An arginine on a strand of ThiS, a sulfur carrier protein from Vibrio, gave this site its character: a long, charged side chain next in sequence to a phenylalanine. The binder was a nanobody, numbered here sequentially along its chain, as is the target. All the structures and outcomes were computed, and none was checked by experiment.

Target sequence: MSTLKITFNGEPISISDEMTLVDLLENKKIELVGIAIAVNQEVQTKTMWSDTRLKAGDDVVVFRAIAGG

Starting nanobody: DVQLQESGGGSVQAGGSLTLSCTASGLDARKYAMGWYRQAPGKERELIATIVNKRLTMYKDSVQGRFIITRDNTGDNTKSTVTLQMNRLKPEDTAVYYCNTERLGTFRDTWGQGTRVTVSS

Computed backbone of the complex, before any changes:
């Protein structure tokens, strides 16, 4: 059993080292429609959300997506 | 309570430039996205530019390359000032522009009073 310390939306939290971005958002009860996610200042495409493994010290930000032009 | 002070705006001929400014206080700036929405007559308010953490920016396609958003946090992150440099303005950019803060993760918004921008042909 391992936990990681990360920053989520400016707040330090501890998570399981097995959590994906999707798991984290579901744990935080954040709807997946209309959002963007960045890890360490890089926006993650939706295909990466279930594939991305977080590391200790990662900075995760969830914010409102801008619709394409 | 988050407080917003907007400045800038006005009238300009097509091809001109304007700068909007907005200062947020009463917050921990690290926990908020900031940006601008605009609302043209008869249209829905739309998000056109957002900035998180001073470097993470996104733009609506219709303003990409013409508008530049920047952010400076002061007061040990208790104040945040965002600036929207609007270049090569077109008549279709005519709208009321609203400064916005969004609490990250909860999507709670605070809105400025709105700043009118008129671009004449």
């Amino acid at each position: 059993m391992s936990t990681l310390k990360i920053t989520f939306n400016g707040e330090p939290i501890s998570i399981s080292d097995e959590m994906t971005l999707v798991d984290l958002l579901e744990n935080k009860k954040i709807e997946l429609v209309g959002i963007a996610i960045a890890v360490n200042q890089e926006v993650q495409t939706k295909t990466m959300w279930s594939d991305t493994r977080l590391k200790a010290g990662d900075d995760v930000v969830v914010f409102r997506a801008i619709a394409g032009g | 309570d988050v407080q917003l002070q907007e400045s800038g705006g006005g009238s300009v001929q097509a091809g001109g430039s304007l700068t909007l400014s907005c200062t947020a206080s009463g917050l921990d700036a690290r926990k908020y996205a900031m940006g601008w929405y605009r609302q043209a007559p008869g249209k829905e308010r739309e998000l056109i530019a957002t900035i998180v953490n001073k470097r993470l920016t996104m733009y609506k396609d219709s303003v990409q390359g013409r508008f530049i958003i920047t952010r400076d946090n002061t007061g040990d992150n208790t104040k945040s000032t965002v600036t929207l440099q609007m270049n090569r303005l077109k008549p279709e950019d005519t709208a009321v522009y609203y400064c916005n803060t969004e609490r990250l993760g909860t999507f709670r918004d605070t809105w400025g009073q709105g700043t009118r921008v008129t671009v004449s042909s």

At the outset, binder Y37, E102, F107 and D109 surrounded that arginine, target R64, while CDR2 lay across target V61, F63 and I66.

The first trial made V52->P, N53->T and R55->H in CDR2. V52 had rested on target V61 and F63, while N53 and R55 only grazed the surface around target Q41. Given these mutations, the binder was predicted to bind better, and all were kept. P52 stayed on F63, T53 settled on V61, and binder G105 formed a main-chain hydrogen bond with target V62, although binder E102 and F107 lost theirs to R64. Proline may have steadied the loop, but this trial could not apportion the credit.

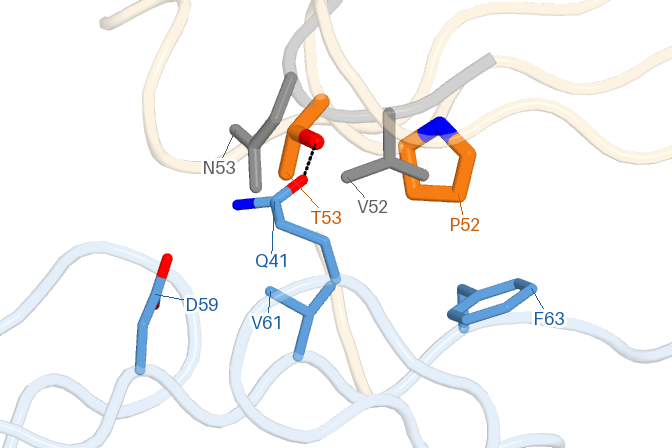
V52->P and N53->T, with old side chains in gray, new ones in orange, and target Q41, D59, V61 and F63 in blue. These views use one predicted model apiece and draw its polar contacts as dashes; the discussion ignores those that don't recur across predictions.

Next came M58->I, at a CDR2 position touching target F63. When binding was modelled, the variant came out about level with the running best and was not kept. Isoleucine reached target I66 as well, a gain perhaps offset by lost contacts with target A38 and A67.

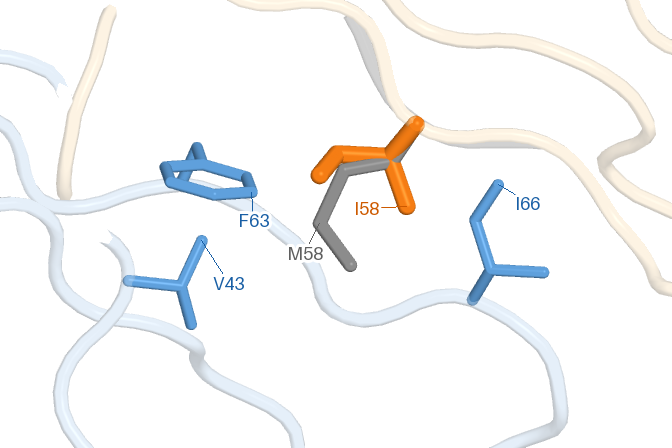
M58->I beside target V43, F63 and I66.

In CDR3, F107->G removed a ring that lay against target G34, I35 and R64. The variant engaged the target more strongly in the prediction and became the running best. G107 hydrogen-bonded to R64 through its backbone, and binder E102 regained its bond to the R64 backbone and touched F63. Losing the ring probably let the loop sit closer.

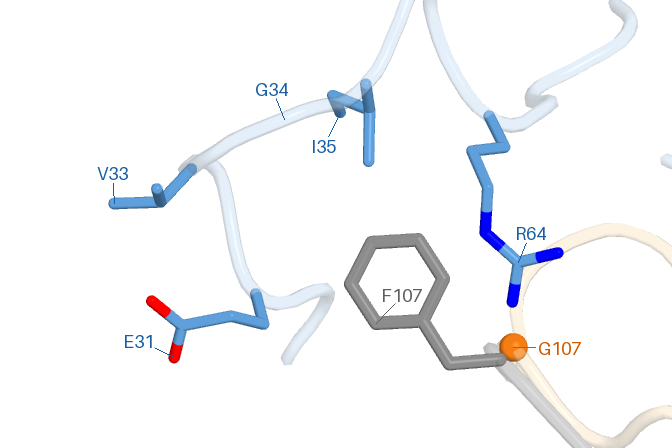
F107->G with target G34, I35 and R64.

G107->Y then put a ring on the glycine bonded to target R64. With tyrosine there, the binder was expected to bind worse, so glycine stayed. Y107 merely brushed target E31, V33 and R64, and the backbone bond disappeared, suggesting that bulk here hindered the loop's approach.

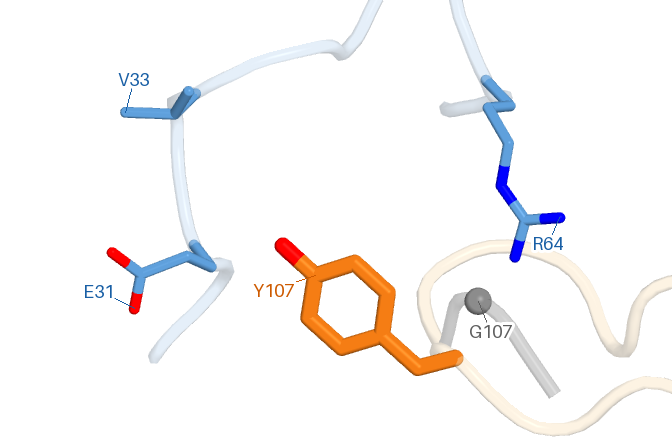
G107->Y near target E31, V33 and R64.

Another CDR3 trial combined N100->G, L104->M and G105->K. N100 had grazed target R64, L104 had touched N9, V61 and F63, and G105 had paired with the V62 backbone. Computed binding fell far below the running best, and the set was dropped. No reliable pose emerged; lysine may have crowded the backbone pairing, but that was conjecture.

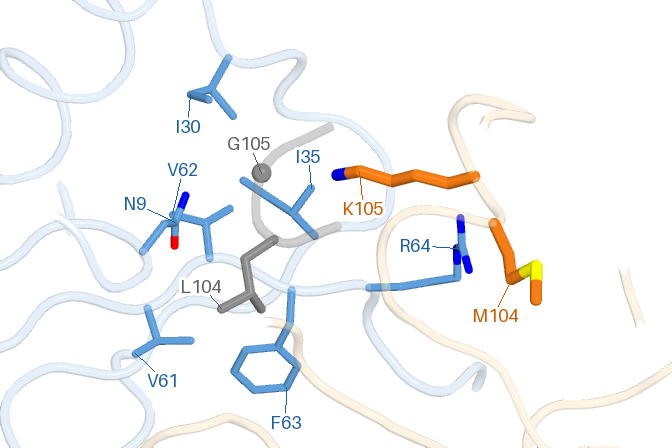
G105->K and L104->M laid onto the earlier pose, with target N9, V61, V62 and F63.

R30->S in CDR1 came with the reversions P52->V and H55->R. R30 had skimmed target N9 and G10, P52 had sat on F63, and H55 on Q41. This variant engaged the target far more weakly in the model and was discarded. Valine still touched F63, but binder T53 left V61 and G105 lost its V62 bond, as though the earlier rearrangement had been partly undone.

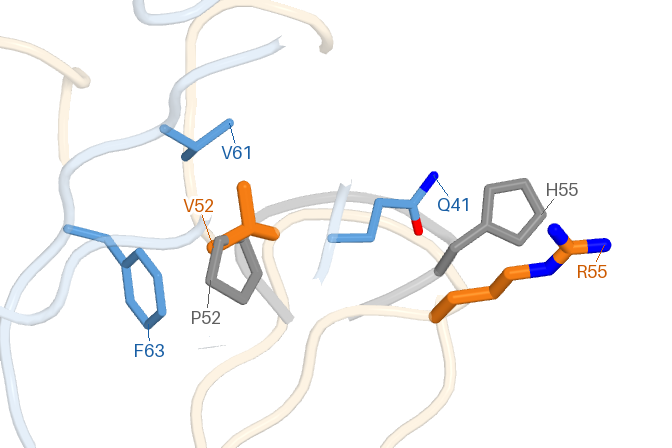
P52->V and H55->R with target Q41, V61 and F63.

R30->S and P52->V were then joined by E102->Q, at the CDR3 glutamate contacting target F63 and R64. So altered, the binder was predicted to bind far worse, and the running best stood. Glutamine kept the bond to the R64 backbone but left F63, and binder T53 again left V61. The shared mutations made it unsafe to blame the lost charge.

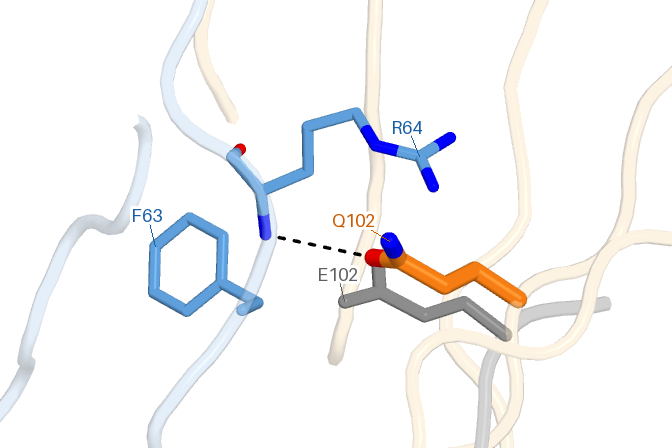
E102->Q beside target F63 and R64.

T50->I, E102->D and G105->Y altered residues touching, respectively, target I66, the F63 and R64 pair, and the V62 backbone. Modelled binding was far weaker than for the running best, and none was retained. The pose was too uncertain to read, though a shorter acid might not reach R64's backbone, and tyrosine might obstruct V62.

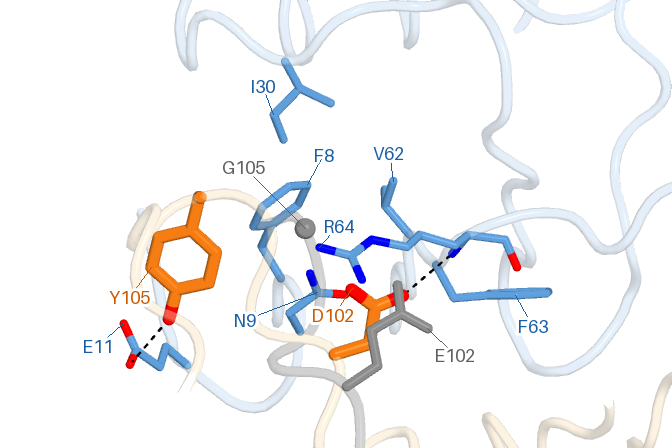
E102->D and G105->Y with target N9, V62, F63 and R64.

R30->T, P52->A and D109->G changed the arginine near target G10, the proline on F63, and a CDR3 aspartate salt-bridged to R64. The variant's predicted hold was far weaker than the running best's, and it was set aside. Without a dependable pose, the contacts offered no explanation.

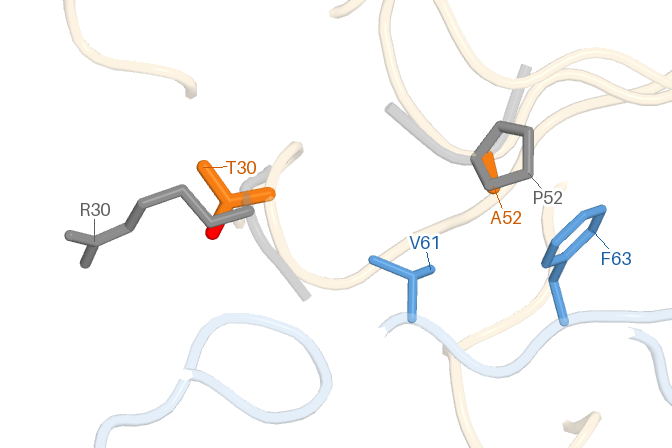
P52->A and R30->T with target V61 and F63.

R30->I, Y59->I and G107->D followed. R30 had only skirted the target, as had CDR2's Y59 near target I66, whereas G107 had bonded to R64. With these mutations, much poorer binding was expected, and they were dropped. Both isoleucines stayed peripheral, and D107 lost the backbone bond without forming a salt bridge. Position 107 seemed to depend on backbone fit more than charge.

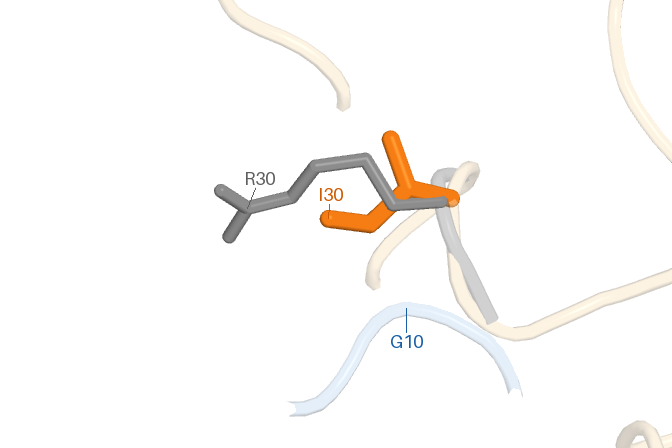
R30->I near target G10.

P52->G, L56->E and G105->D replaced two CDR2 residues on target F63 and the glycine paired with V62. Binding was computed to be far below the running best, which stayed. The variant could not be placed with confidence; a carboxylate against a hydrophobic ring was one plausible cost.

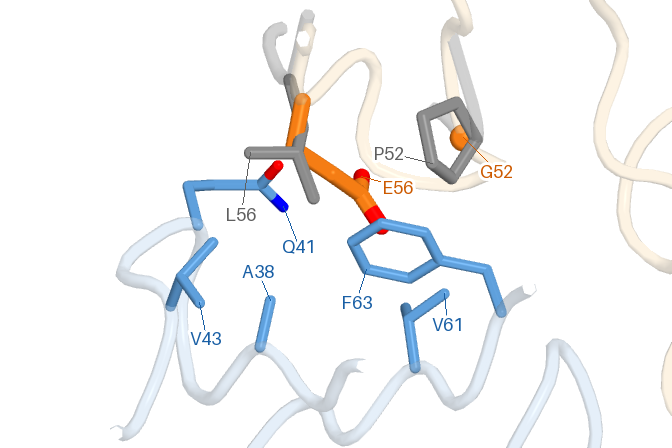
L56->E and P52->G laid onto the earlier pose, with target Q41, V43, V61 and F63.

K31->L, alone, replaced a CDR1 lysine salt-bridged to target E11. The variant engaged the target less strongly in the prediction, so lysine remained. Leucine touched G10 and E11 but could not pair with the charge, and binder E102 lost its F63 contact and its bond to the R64 backbone. The lysine probably helped orient the binder.

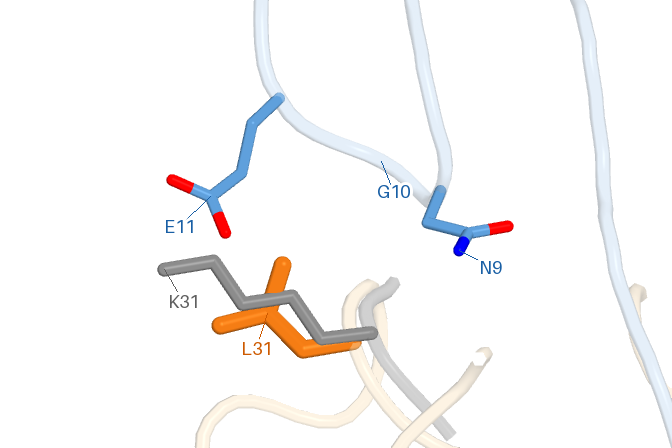
K31->L with target N9, G10 and E11.

P52->F and L56->F enlarged two residues on target F63, while D109->N neutralized a partner of R64. Given all three, the binder was predicted to bind far worse, and they were rejected. No trustworthy pose resulted, so crowding by the new rings was only a guess.

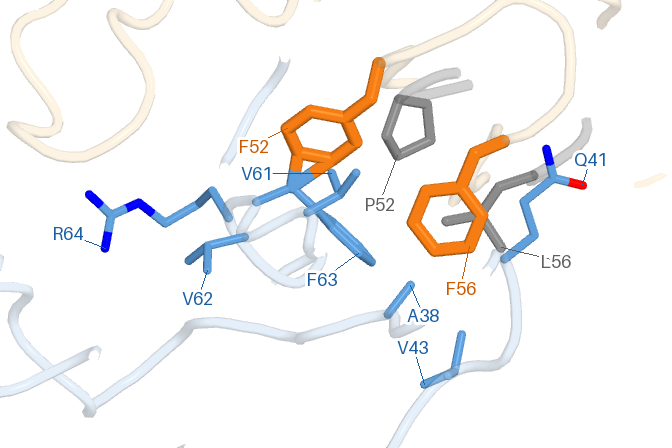
L56->F and P52->F with target Q41, V43, V61 and F63.

K54->E, T57->A and M58->I all fell in CDR2, and of these residues only M58, on target F63, had made steady contact. Modelled binding exceeded the running best, and the set was carried forward. I58 spanned F63 and I66, and binder L56 gained target Q41 and V43, although L104 left V61. E54 and A57 still made no steady contact. Since M58->I alone had been neutral, one or both presumably helped indirectly.

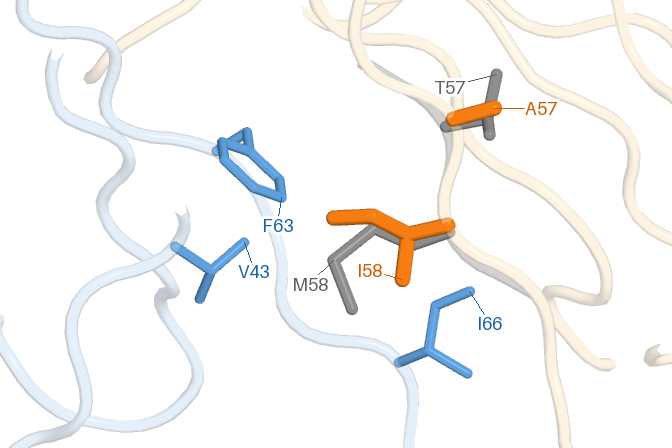
M58->I and T57->A with target V43, F63 and I66.

L56->P, I58->V and Y59->H revisited that stretch, where L56 covered target Q41, V43 and F63, I58 bridged F63 and I66, and Y59 grazed I66. The variant engaged the target far less strongly in the model and was not kept. The pose shifted: P56 retained only Q41, V58 only F63, H59 had no steady contact, and the V62 backbone pairing broke. The smaller side chains probably covered the hydrophobic patch poorly.

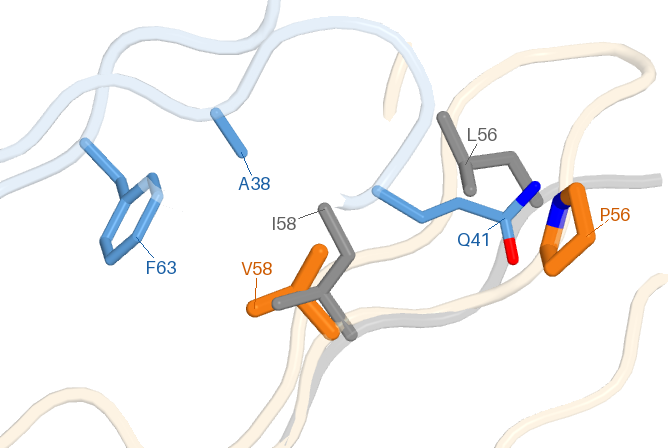
L56->P and I58->V with target A38, Q41 and F63, the old binder laid onto the new pose.

R30->G, P52->I and E102->L changed the residues near target G10, on F63, and bonded to the R64 backbone. With them, the binder was expected to bind far worse, and the running best held. Leucine's side chain cannot make glutamate's hydrogen bond, but no reliable pose was available to locate the damage.

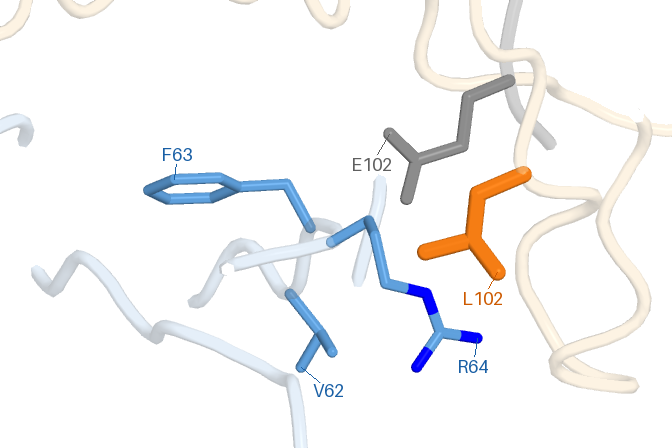
E102->L with target V62, F63 and R64.

P52->V was then tried alone, at the proline on target F63. Computed binding was weaker than for the running best, so proline stayed. Valine touched both V61 and F63, yet binder T50, T53 and H55 lost their contacts with F63, V61 and Q41, respectively. Proline's value apparently lay in positioning its neighbours.

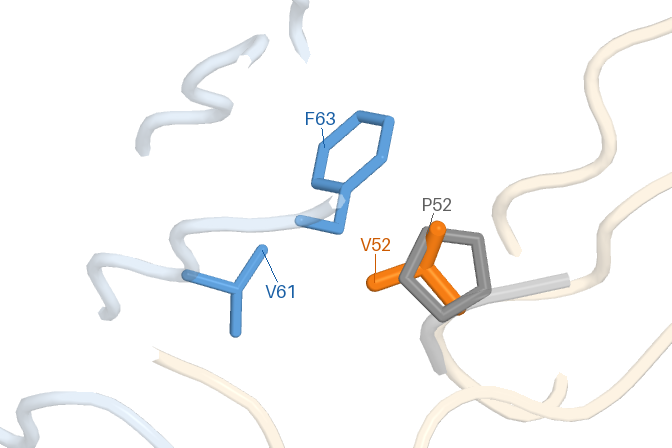
P52->V beside target V61 and F63.

D109->Q replaced the aspartate salt-bridged to target R64. The variant was predicted to engage the target about as strongly as the running best did, and was not adopted. Glutamine hardly reached R64 and binder Y37 lost its hydrogen bond there, but E102 took up a salt bridge, which may have compensated.

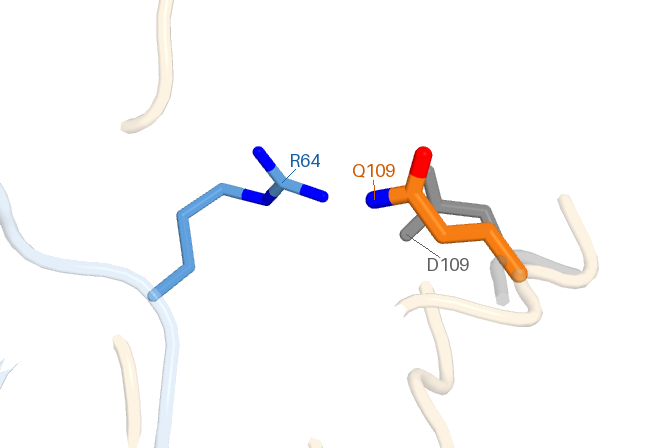
D109->Q beside target R64.

The best design overall carried V52->P, N53->T, K54->E, R55->H, T57->A, M58->I and F107->G. It was predicted to bind far better than the starting nanobody, with a confidently modelled interface.

Final nanobody: DVQLQESGGGSVQAGGSLTLSCTASGLDARKYAMGWYRQAPGKERELIATIPTEHLAIYKDSVQGRFIITRDNTGDNTKSTVTLQMNRLKPEDTAVYYCNTERLGTGRDTWGQGTRVTVSS

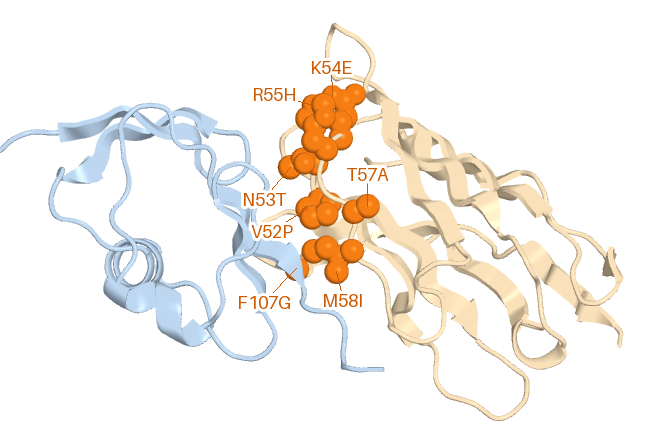
The final complex, with the target in pale blue, the binder in pale orange, and side chains that differ from the start as orange spheres.

The predictions favored a binder that covered target F63 and I66 with moderately sized, mostly aliphatic side chains: L47, T50, L56, I58 and L104. Proline at binder position 52 seemed to arrange CDR2, with T53 and H55 meeting target Q41. Target R64 was best served by polar partners, binder Y37, E102 and D109, although the last could give up its charge when E102 stood in. Glycines at binder positions 105 and 107 suited backbone bonds to target V62 and R64, and lysine was preferred to leucine at 31. The predictions argued against bulk at 107 and valine at 52, and, less certainly because those mutations came in groups, against replacing G105, E102 or L56.